Nanobody variants against the UPF0235 protein FIV46_04885

Our target is the UPF0235 protein FIV46_04885, from Alphaproteobacteria.

Target sequence: MTVLIRKTKSSVLLPVRLTPNASKNELGDVERDAAGQQVLKARVTVVPEKGKANKALVKLLSKELGIPASQISVASGATNRNKQIEISGDPDDLFTQITDWMKGRST

Starting nanobody sequence: QLQLVESGGGLVQAGGSMRLSCAASGFTDINGMGWHRQAPGKQRELVAKIAGGFLLIDDSVKGRFTISRDNTKNTVYLQMNSLKVEDTAVYYCAAYVIERGRTVAYWGQGTQVTVSS

Co-folded model of the target and the binder:
Amino acid sequence: MTVLIRKTKSSVLLPVRLTPNASKNELGDVERDAAGQQVLKARVTVVPEKGKANKALVKLLSKELGIPASQISVASGATNRNKQIEISGDPDDLFTQITDWMKGRST
Amino acid sequence: QLQLVESGGGLVQAGGSMRLSCAASGFTDINGMGWHRQAPGKQRELVAKIAGGFLLIDDSVKGRFTISRDNTKNTVYLQMNSLKVEDTAVYYCAAYVIERGRTVAYWGQGTQVTVSS
């Protein structure tokens, strides 16, 4: 089973489950959410106040994926641990960047 | 010899289902596989792609189309449900290979899908 990324003409939507108040900032492995969908796990050390955790998540994604933070936003789930993260740019290039990142972690 | 063999296209009524298959042979290392389509008078567009533990699917077909891959073969499938007239196109299978540090796409000849109202 694999993570499903939707594409538009100018963006992708990446499903992420955020765990705030964690021991470290980490973009982790794939896990199943309560609906059985596979999502990318993210952990941030900041407290679970709105805005702070989402800002920390955007910063973490930017650092890990090598994508400017200005291209990354929370498209849905701002107050929910299960989020859709919109990354603007060419969908094929973005997909390649995400899959290359995952390969670099799994080898 | 490198080959991509597509099958499963044809004529179907709107609301119907169809499954496309594509088997890749002669490749030593395939990085990913996918489906593109080209409707009359339009540019070829990416429909779905599978690589590296991820799927990419065009938002216009989400919930209707499903891409899958046989883990033991270099074979990719596209299950198309709730077909619409606007899904009419030539569907092309693609295999993506890393050559000299670059991603290179290999294409099938395409299979016609025609959705009638």
């Amino acid at each position: 089973m694999t993570v499903l990324i939707r594409k538009t003409k100018s963006s992708v939507l990446l499903p992420v489950r955020l765990t705030p108040n964690a021991s470290k900032n980490e973009l982790g492995d794939v896990e199943r959410d309560a609906a059985g969908q596979q999502v990318l796990k993210a952990r941030v050390t900041v407290v679970p106040e709105k805005g702070k955790a989402n800002k920390a998540l955007v910063k973490l994604l930017s650092k890990e994926l090598g994508i400017p933070a200005s291209q990354i936003s929370v498209a849905s789930g701002a107050t929910n641990r299960n989020k859709q993260i919109e990354i603007s740019g060419d969908p094929d290039d973005l997909f390649t960047q995400i899959t290359d990142w995952m390969k670099g972690r799994s080898t | 010899q490198l080959q991509l063999v597509e099958s499963g296209g044809g004529l179907v009524q709107a609301g119907g289902s169809m499954r496309l298959s594509c088997a890749a042979s002669g490749f030593t290392d395939i990085n990913g596989m996918g489906w593109h389509r080209q409707a009359p008078g339009k540019q070829r567009e990416l429909v779905a792609k599978i690589a590296g533990g991820f799927l990419l699917i065009d938002d216009s077909v989400k919930g209707r189309f499903t891409i899958s891959r046989d883990n033991t073969k270099n074979t990719v499938y596209l299950q198309m449900n709730s077909l619409k007239v606007e899904d009419t196109a030539v569907y092309y299978c693609a295999a993506y290979v890393i050559e000299r540090g670059r991603t290179v796409a290999y294409w099938g000849q395409g299979t016609q899908v025609t959705v009638s109202s």

Every structure and every verdict on binding here is a computed prediction, untested by experiment.

We begin with tryptophan in place of the nanobody's Ile57, numbering each chain sequentially. The result is a large predicted loss. Ile57, in CDR2, rests against Leu4 and Arg6 on a target strand, while its backbone hydrogen-bonds to the target's Ile5 and Lys7. With tryptophan, the model finds no reliable way to dock the nanobody, perhaps because the backbones pair only when this side chain fits closely. The starting design remains the parent sequence, the one we build on and compare against.

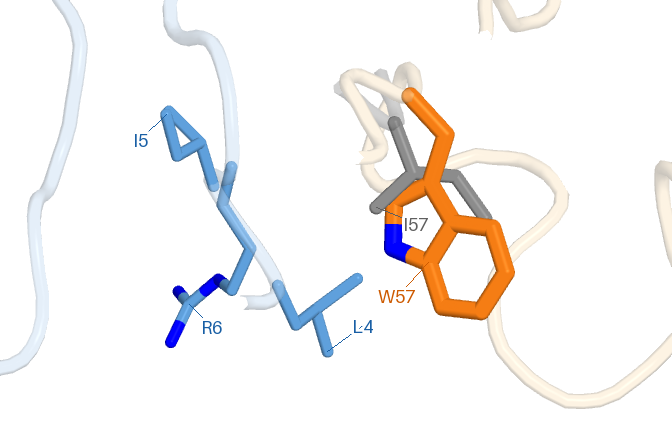
Tryptophan (orange) in place of Ile57 (gray), with target residues Leu4, Ile5 and Arg6 in blue. Only one of the repeated predictions is pictured each time, with dashes for its possible hydrogen bonds; the discussion ignores those that don't recur across predictions.

Next we put asparagine in place of Asp29 and tyrosine in place of Asn31, both in CDR1, and alanine in place of Leu55 in CDR2. By the model, this variant is far less likely to bind. In the parent sequence, Asp29 has no lasting contact, Asn31 hydrogen-bonds to the target's Lys103, and Leu55 lies against target Thr2 and Leu4 while pairing its backbone with Val3 and Ile5. The variant has no dependable placement, so we cannot assign blame.

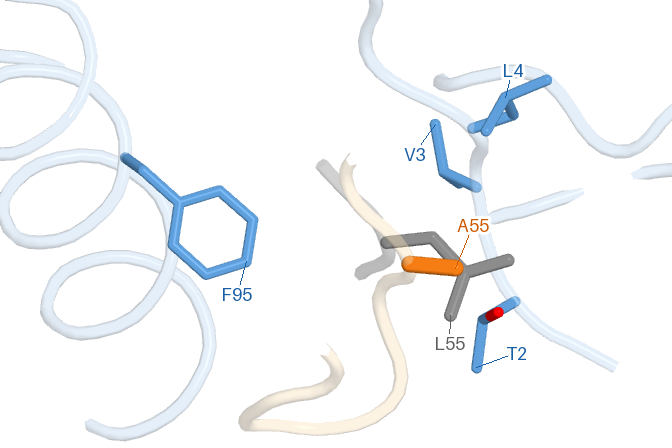
Alanine in place of Leu55, overlaid on the parent pose, with target Thr2, Val3, Leu4 and Phe95.

Now take asparagine in place of Asp29, valine in place of Ala51 and threonine in place of Val104. Predicted affinity decreases. Neither position 29 nor position 104, in CDR3, steadily touches the target before or after. Ala51, in CDR2, meets Phe95 on a target helix, and valine reaches Thr99 as well, while the nanobody's Asp58 stops leaning on target Lys7. The extra bulk may shift the fit, though the valine is not tested alone.

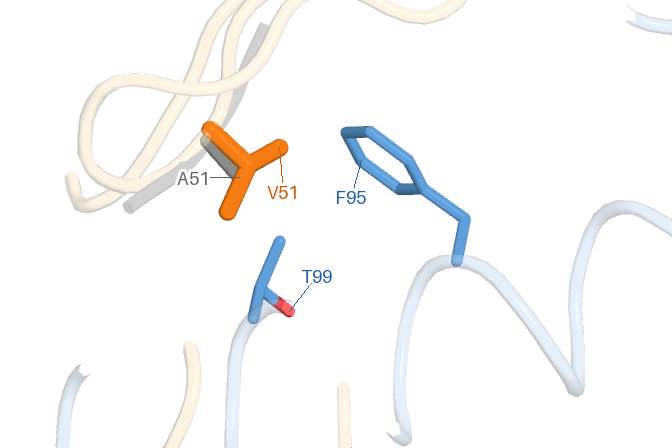
Valine in place of Ala51, beside target Phe95 and Thr99.

Within CDR2, we try glutamine in place of Gly53, glutamine in place of Phe54 and tryptophan in place of Leu55. Predicted affinity decreases sharply. Gly53 normally bonds backbone to backbone with target Val3, and Phe54 sits among the target's Val3, Ile5, Phe95, Ile98, Thr99 and Met102, a mostly hydrophobic pocket between strand and helix. A polar amide seems a poor match there, but with no trustworthy complex we cannot separate that change from its neighbors.

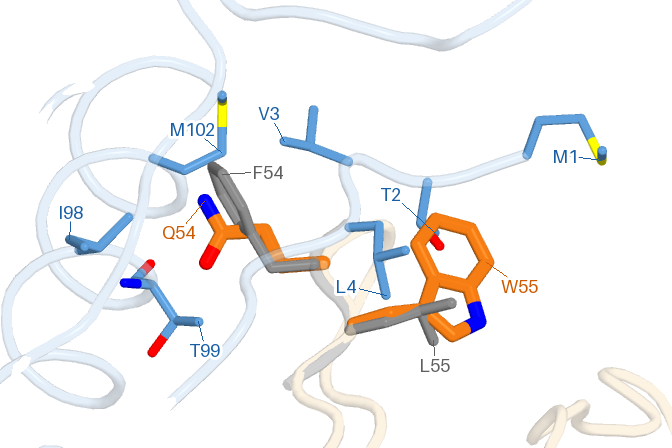
Glutamine in place of Phe54 and tryptophan in place of Leu55, overlaid on the parent pose, near target Val3, Leu4, Ile98 and Met102.

Consider tyrosine in place of Lys49, also in CDR2. This brings a large predicted loss. The lysine forms a salt bridge with target Asp92 and lies against Phe95. Tyrosine cannot supply the positive charge, and its ring is broader and stiffer. Either difference could explain why the model no longer settles on a binding mode.

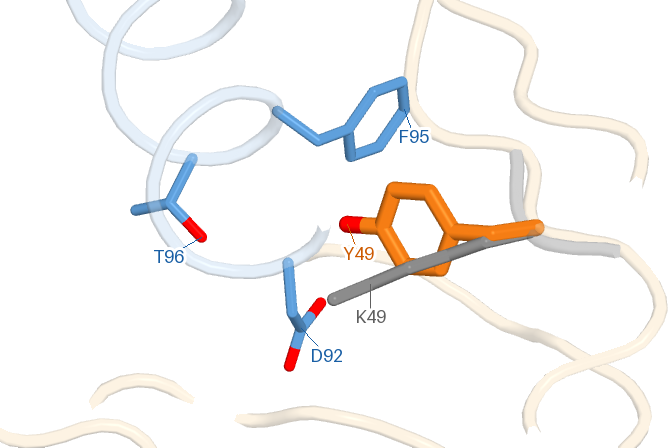
Tyrosine in place of Lys49, overlaid on the parent pose, with target Asp92, Phe95 and Thr96.

The next variant has arginine in place of Lys49, isoleucine in place of Leu55 and aspartate in place of Leu56. It is much less likely to bind, by the model, and its position on the target is uncertain. Arginine keeps the charge facing target Asp92, and isoleucine stays hydrophobic. Leu56, however, touches the target's Ile5, Lys7 and Phe95, and burying a carboxylate there could be costly even with a lysine nearby. That makes aspartate a suspect, though an unproven one.

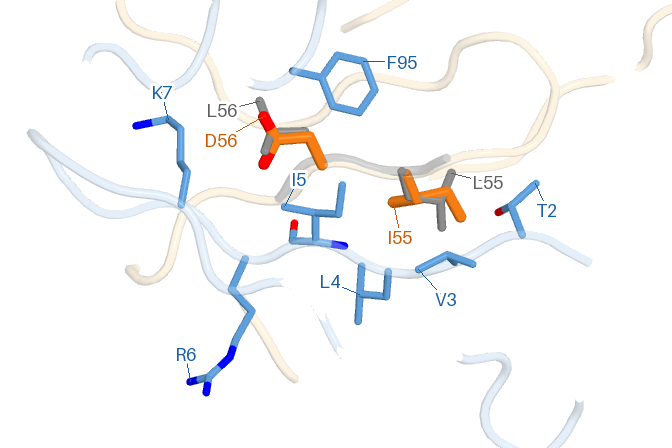
Aspartate in place of Leu56 and isoleucine in place of Leu55, overlaid on the parent pose, near target Leu4, Ile5, Lys7 and Phe95.

We turn to serine in place of Asn31, leucine in place of Phe54 and glycine in place of Leu55. Predicted affinity increases. Serine gives up the hydrogen bond to target Lys103, and leucine touches the same pocket residues as phenylalanine. Glycine keeps the backbone bonds to target Val3 and Ile5 but loses the side-chain contacts with Thr2 and Leu4. Elsewhere, the nanobody's Ile50 now meets target Thr2, and its Asp58 no longer rests against target Lys7, though their salt bridge persists. These contacts alone hardly explain the gain. All three changes enter the parent sequence.

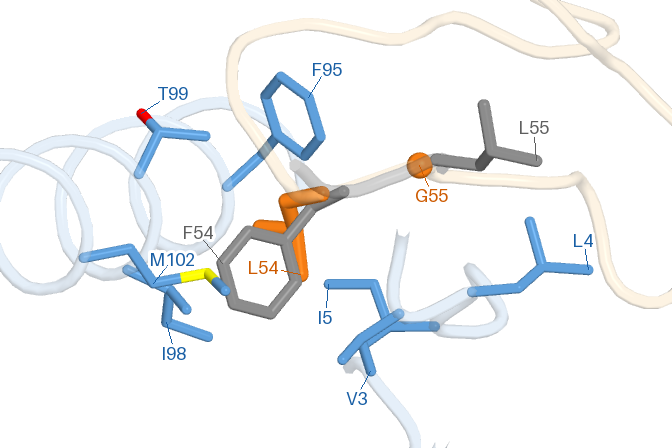
Leucine in place of Phe54 and glycine in place of Leu55, with target Val3, Leu4, Ile5, Phe95, Ile98 and Met102.

On that background comes methionine in place of Leu56. We get a predicted gain. Methionine keeps the contacts with target Ile5, Lys7 and Phe95 and adds Pro91 on the helix. Its longer, unbranched side chain probably reaches a nonpolar surface that leucine cannot. We carry Met56 forward in the parent sequence.

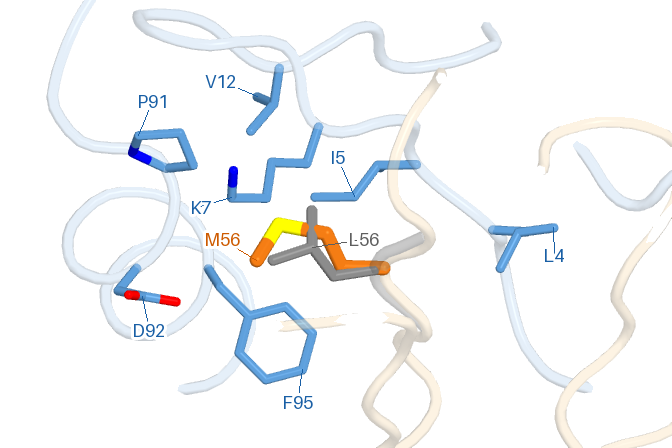
Methionine in place of Leu56, among target Ile5, Lys7, Val12, Pro91 and Phe95.

Now we combine glutamate in place of Gly55, leucine in place of Ile57 and leucine in place of Asp58. The model rates this variant less likely to bind. Glutamate hydrogen-bonds to target Thr2 and touches Leu4, while the nanobody's Ile50 loses its contact with that threonine. Leu57 keeps the backbone bonds but no longer rests on target Leu4 and Arg6, and Leu58 only grazes target Lys7, where aspartate makes a salt bridge. Together, the losses seem to outweigh the new contacts.

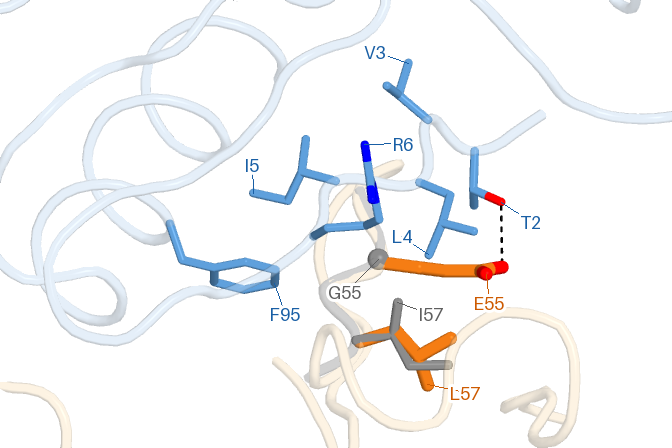
Glutamate in place of Gly55 and leucine in place of Ile57, with target Thr2, Leu4, Ile5 and Arg6.

With serine in place of Ala51, predicted affinity decreases steeply. Alanine presents a methyl group to the target's Phe95. Serine adds only a hydroxyl, yet no convincing complex emerges. A plausible reading is that this snug, nonpolar spot strips the hydroxyl of water without offering it a partner.

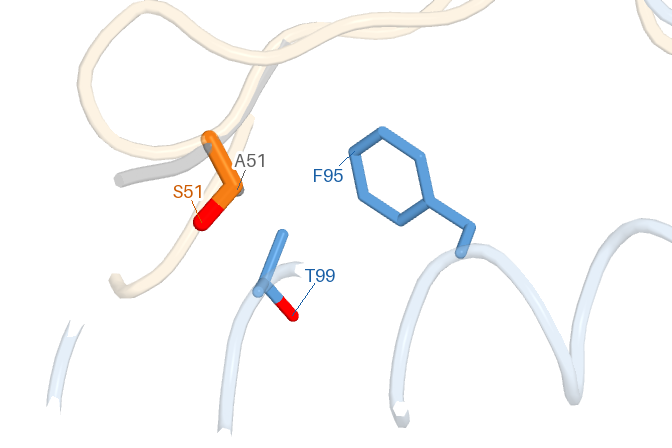
Serine in place of Ala51, overlaid on the parent pose, beside target Phe95 and Thr99.

Next is phenylalanine in place of Gly53. Predicted affinity is essentially unchanged. The backbone bond to target Val3 survives and the ring reaches target Ser106, while the nanobody's framework residue Leu46 loses touch with target Lys7. There appears to be room for a large side chain here but little reward, so the parent sequence keeps glycine.

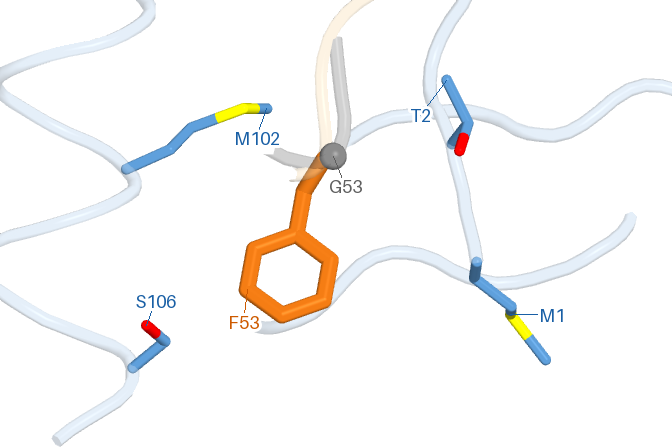
Phenylalanine in place of Gly53, with target Met1, Thr2, Met102 and Ser106.

Take leucine in place of Lys49, tyrosine in place of Gly52 and tyrosine in place of Leu54. The predicted loss is large, and the model cannot place the nanobody with confidence. Leucine removes the charge that pairs with target Asp92, and Tyr54 brings a ring and a hydroxyl to the hydrophobic pocket. Gly52 has no steady target contact, but replacing it could reshape the loop. Any of these might contribute.

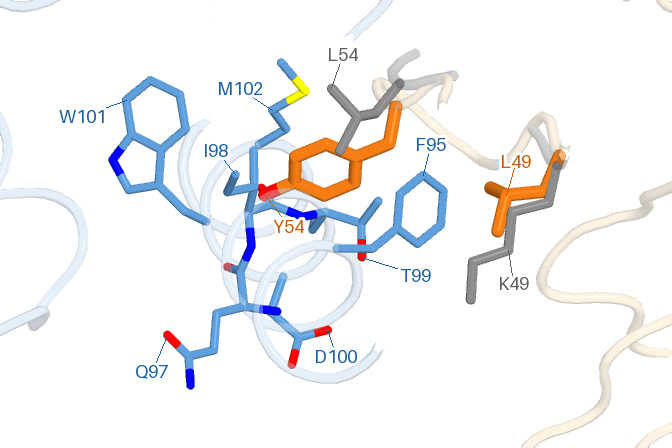
Tyrosine in place of Leu54 and leucine in place of Lys49, overlaid on the parent pose, near target Phe95, Ile98, Thr99 and Met102.

Another variant carries leucine in place of Gly53, phenylalanine in place of Leu54 and leucine in place of Met56. It is less likely to bind, by the model. Leu53 keeps its backbone bond and adds contacts with target Val30 and Met102. The other changes restore starting residues: Phe54 occupies the same pocket, and Leu56 falls short of target Pro91. The added contacts at position 53 apparently do not compensate.

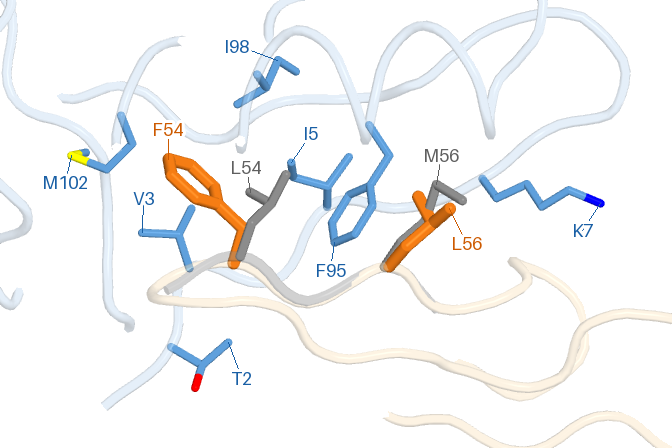
Phenylalanine in place of Leu54 and leucine in place of Met56, with target Val3, Ile5, Lys7, Phe95 and Met102.

Then we try phenylalanine in place of Leu54 by itself. Predicted affinity decreases. Both side chains touch target Val3, Ile5, Phe95, Ile98, Thr99 and Met102, so the partners do not explain the difference; perhaps leucine fits among them with less strain than a rigid ring. This comparison isolates position 54, and suggests that leucine contributes to the earlier predicted gain it shares with Ser31 and Gly55.

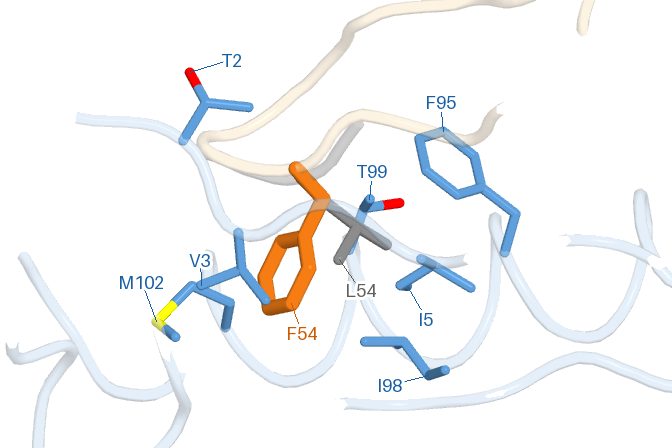
Phenylalanine in place of Leu54, among target Val3, Ile5, Phe95, Ile98, Thr99 and Met102.

We move to lysine in place of Ile50, serine in place of Leu54 and valine in place of Gly55. By the model, binding becomes far less likely, with no credible docking. Lysine puts a charge where isoleucine touches target Thr2, serine would leave much of the hydrophobic pocket empty, and valine adds bulk where the backbone pairs with target Val3 and Ile5. Their separate effects are unknown.

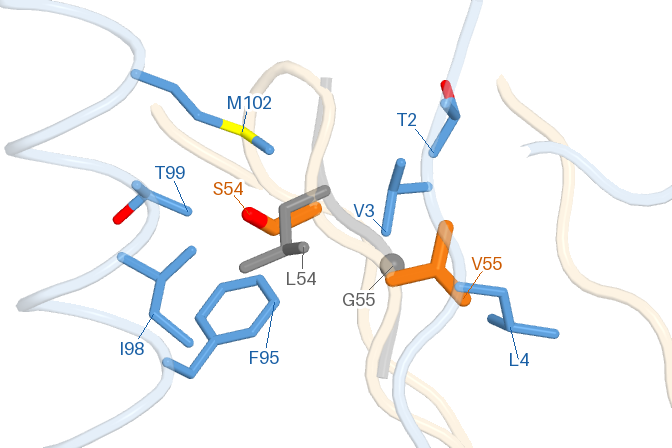
Serine in place of Leu54 and valine in place of Gly55, overlaid on the parent pose, near target Val3, Leu4, Phe95 and Ile98.

Phenylalanine in place of Ile50 gives a large predicted loss. This CDR2 isoleucine touches only Thr2, in a target loop, and so modest a contact does not explain why the modelled complex becomes unreliable. The ring may disturb the shape of CDR2 itself.

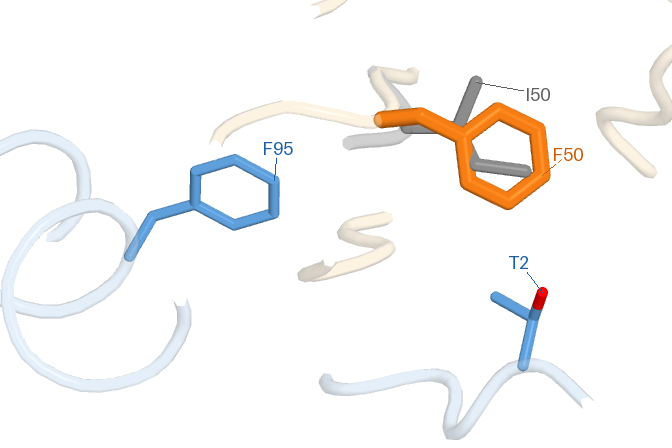
Phenylalanine in place of Ile50, overlaid on the parent pose, with target Thr2 and Phe95.

Now consider valine in place of Ile57. Predicted affinity decreases greatly, and the binding mode is left unresolved. Valine keeps isoleucine's branching and is just one carbon smaller. That carbon may be needed to cover target Leu4 and Arg6 and support the neighboring backbone bonds. Taken with tryptophan and leucine, it points to a site that is selective about shape.

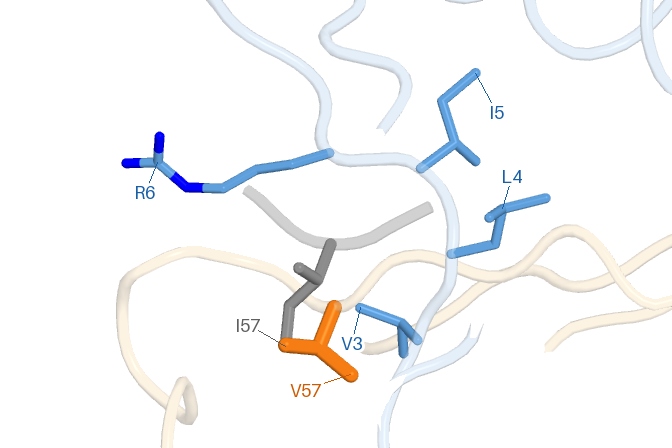
Valine in place of Ile57, overlaid on the parent pose, with target Val3, Leu4, Ile5 and Arg6.

The best design of the series therefore has serine in place of Asn31, leucine in place of Phe54, glycine in place of Leu55 and methionine in place of Leu56. By the model, it is far more likely to bind than the starting nanobody, and its interface is predicted with confidence.

Its sequence is: QLQLVESGGGLVQAGGSMRLSCAASGFTDISGMGWHRQAPGKQRELVAKIAGGLGMIDDSVKGRFTISRDNTKNTVYLQMNSLKVEDTAVYYCAAYVIERGRTVAYWGQGTQVTVSS

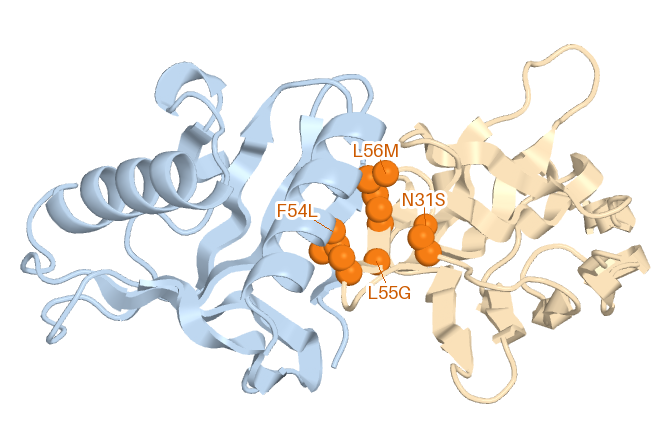
The whole final complex, with the target in pale blue, the nanobody in pale orange and the side chains that differ from the start as orange spheres.

So what does this target want from a binder? The predictions favor a CDR2 that runs alongside the target's strand, with the backbone of nanobody positions 53, 55, 57 and 59 hydrogen-bonded to target Val3, Ile5 and Lys7. They favor well-fitted hydrophobic side chains along it: leucine at 54 in the pocket between strand and helix, methionine at 56 reaching target Pro91, isoleucine at 57 over target Leu4 and Arg6, alanine at 51 against target Phe95, and isoleucine at 50 beside target Thr2. Glycine is enough at 53 and 55. Around this core, the favored design pairs its Lys49 with target Asp92, its Asp58 with target Lys7 and its Asp59 with target Arg6, although only Lys49 is changed on its own.

The predictions argue against aromatic rings at nanobody positions 49, 50 and 54, a hydroxyl at 51, and either a larger or a smaller side chain at 57. Less directly, through combined changes, they discourage extra bulk at 51, polar residues at 54 and 56, and removing the charge at 58. Across the series, they appear to reward a good fit at these positions more than extra contacts at the edges.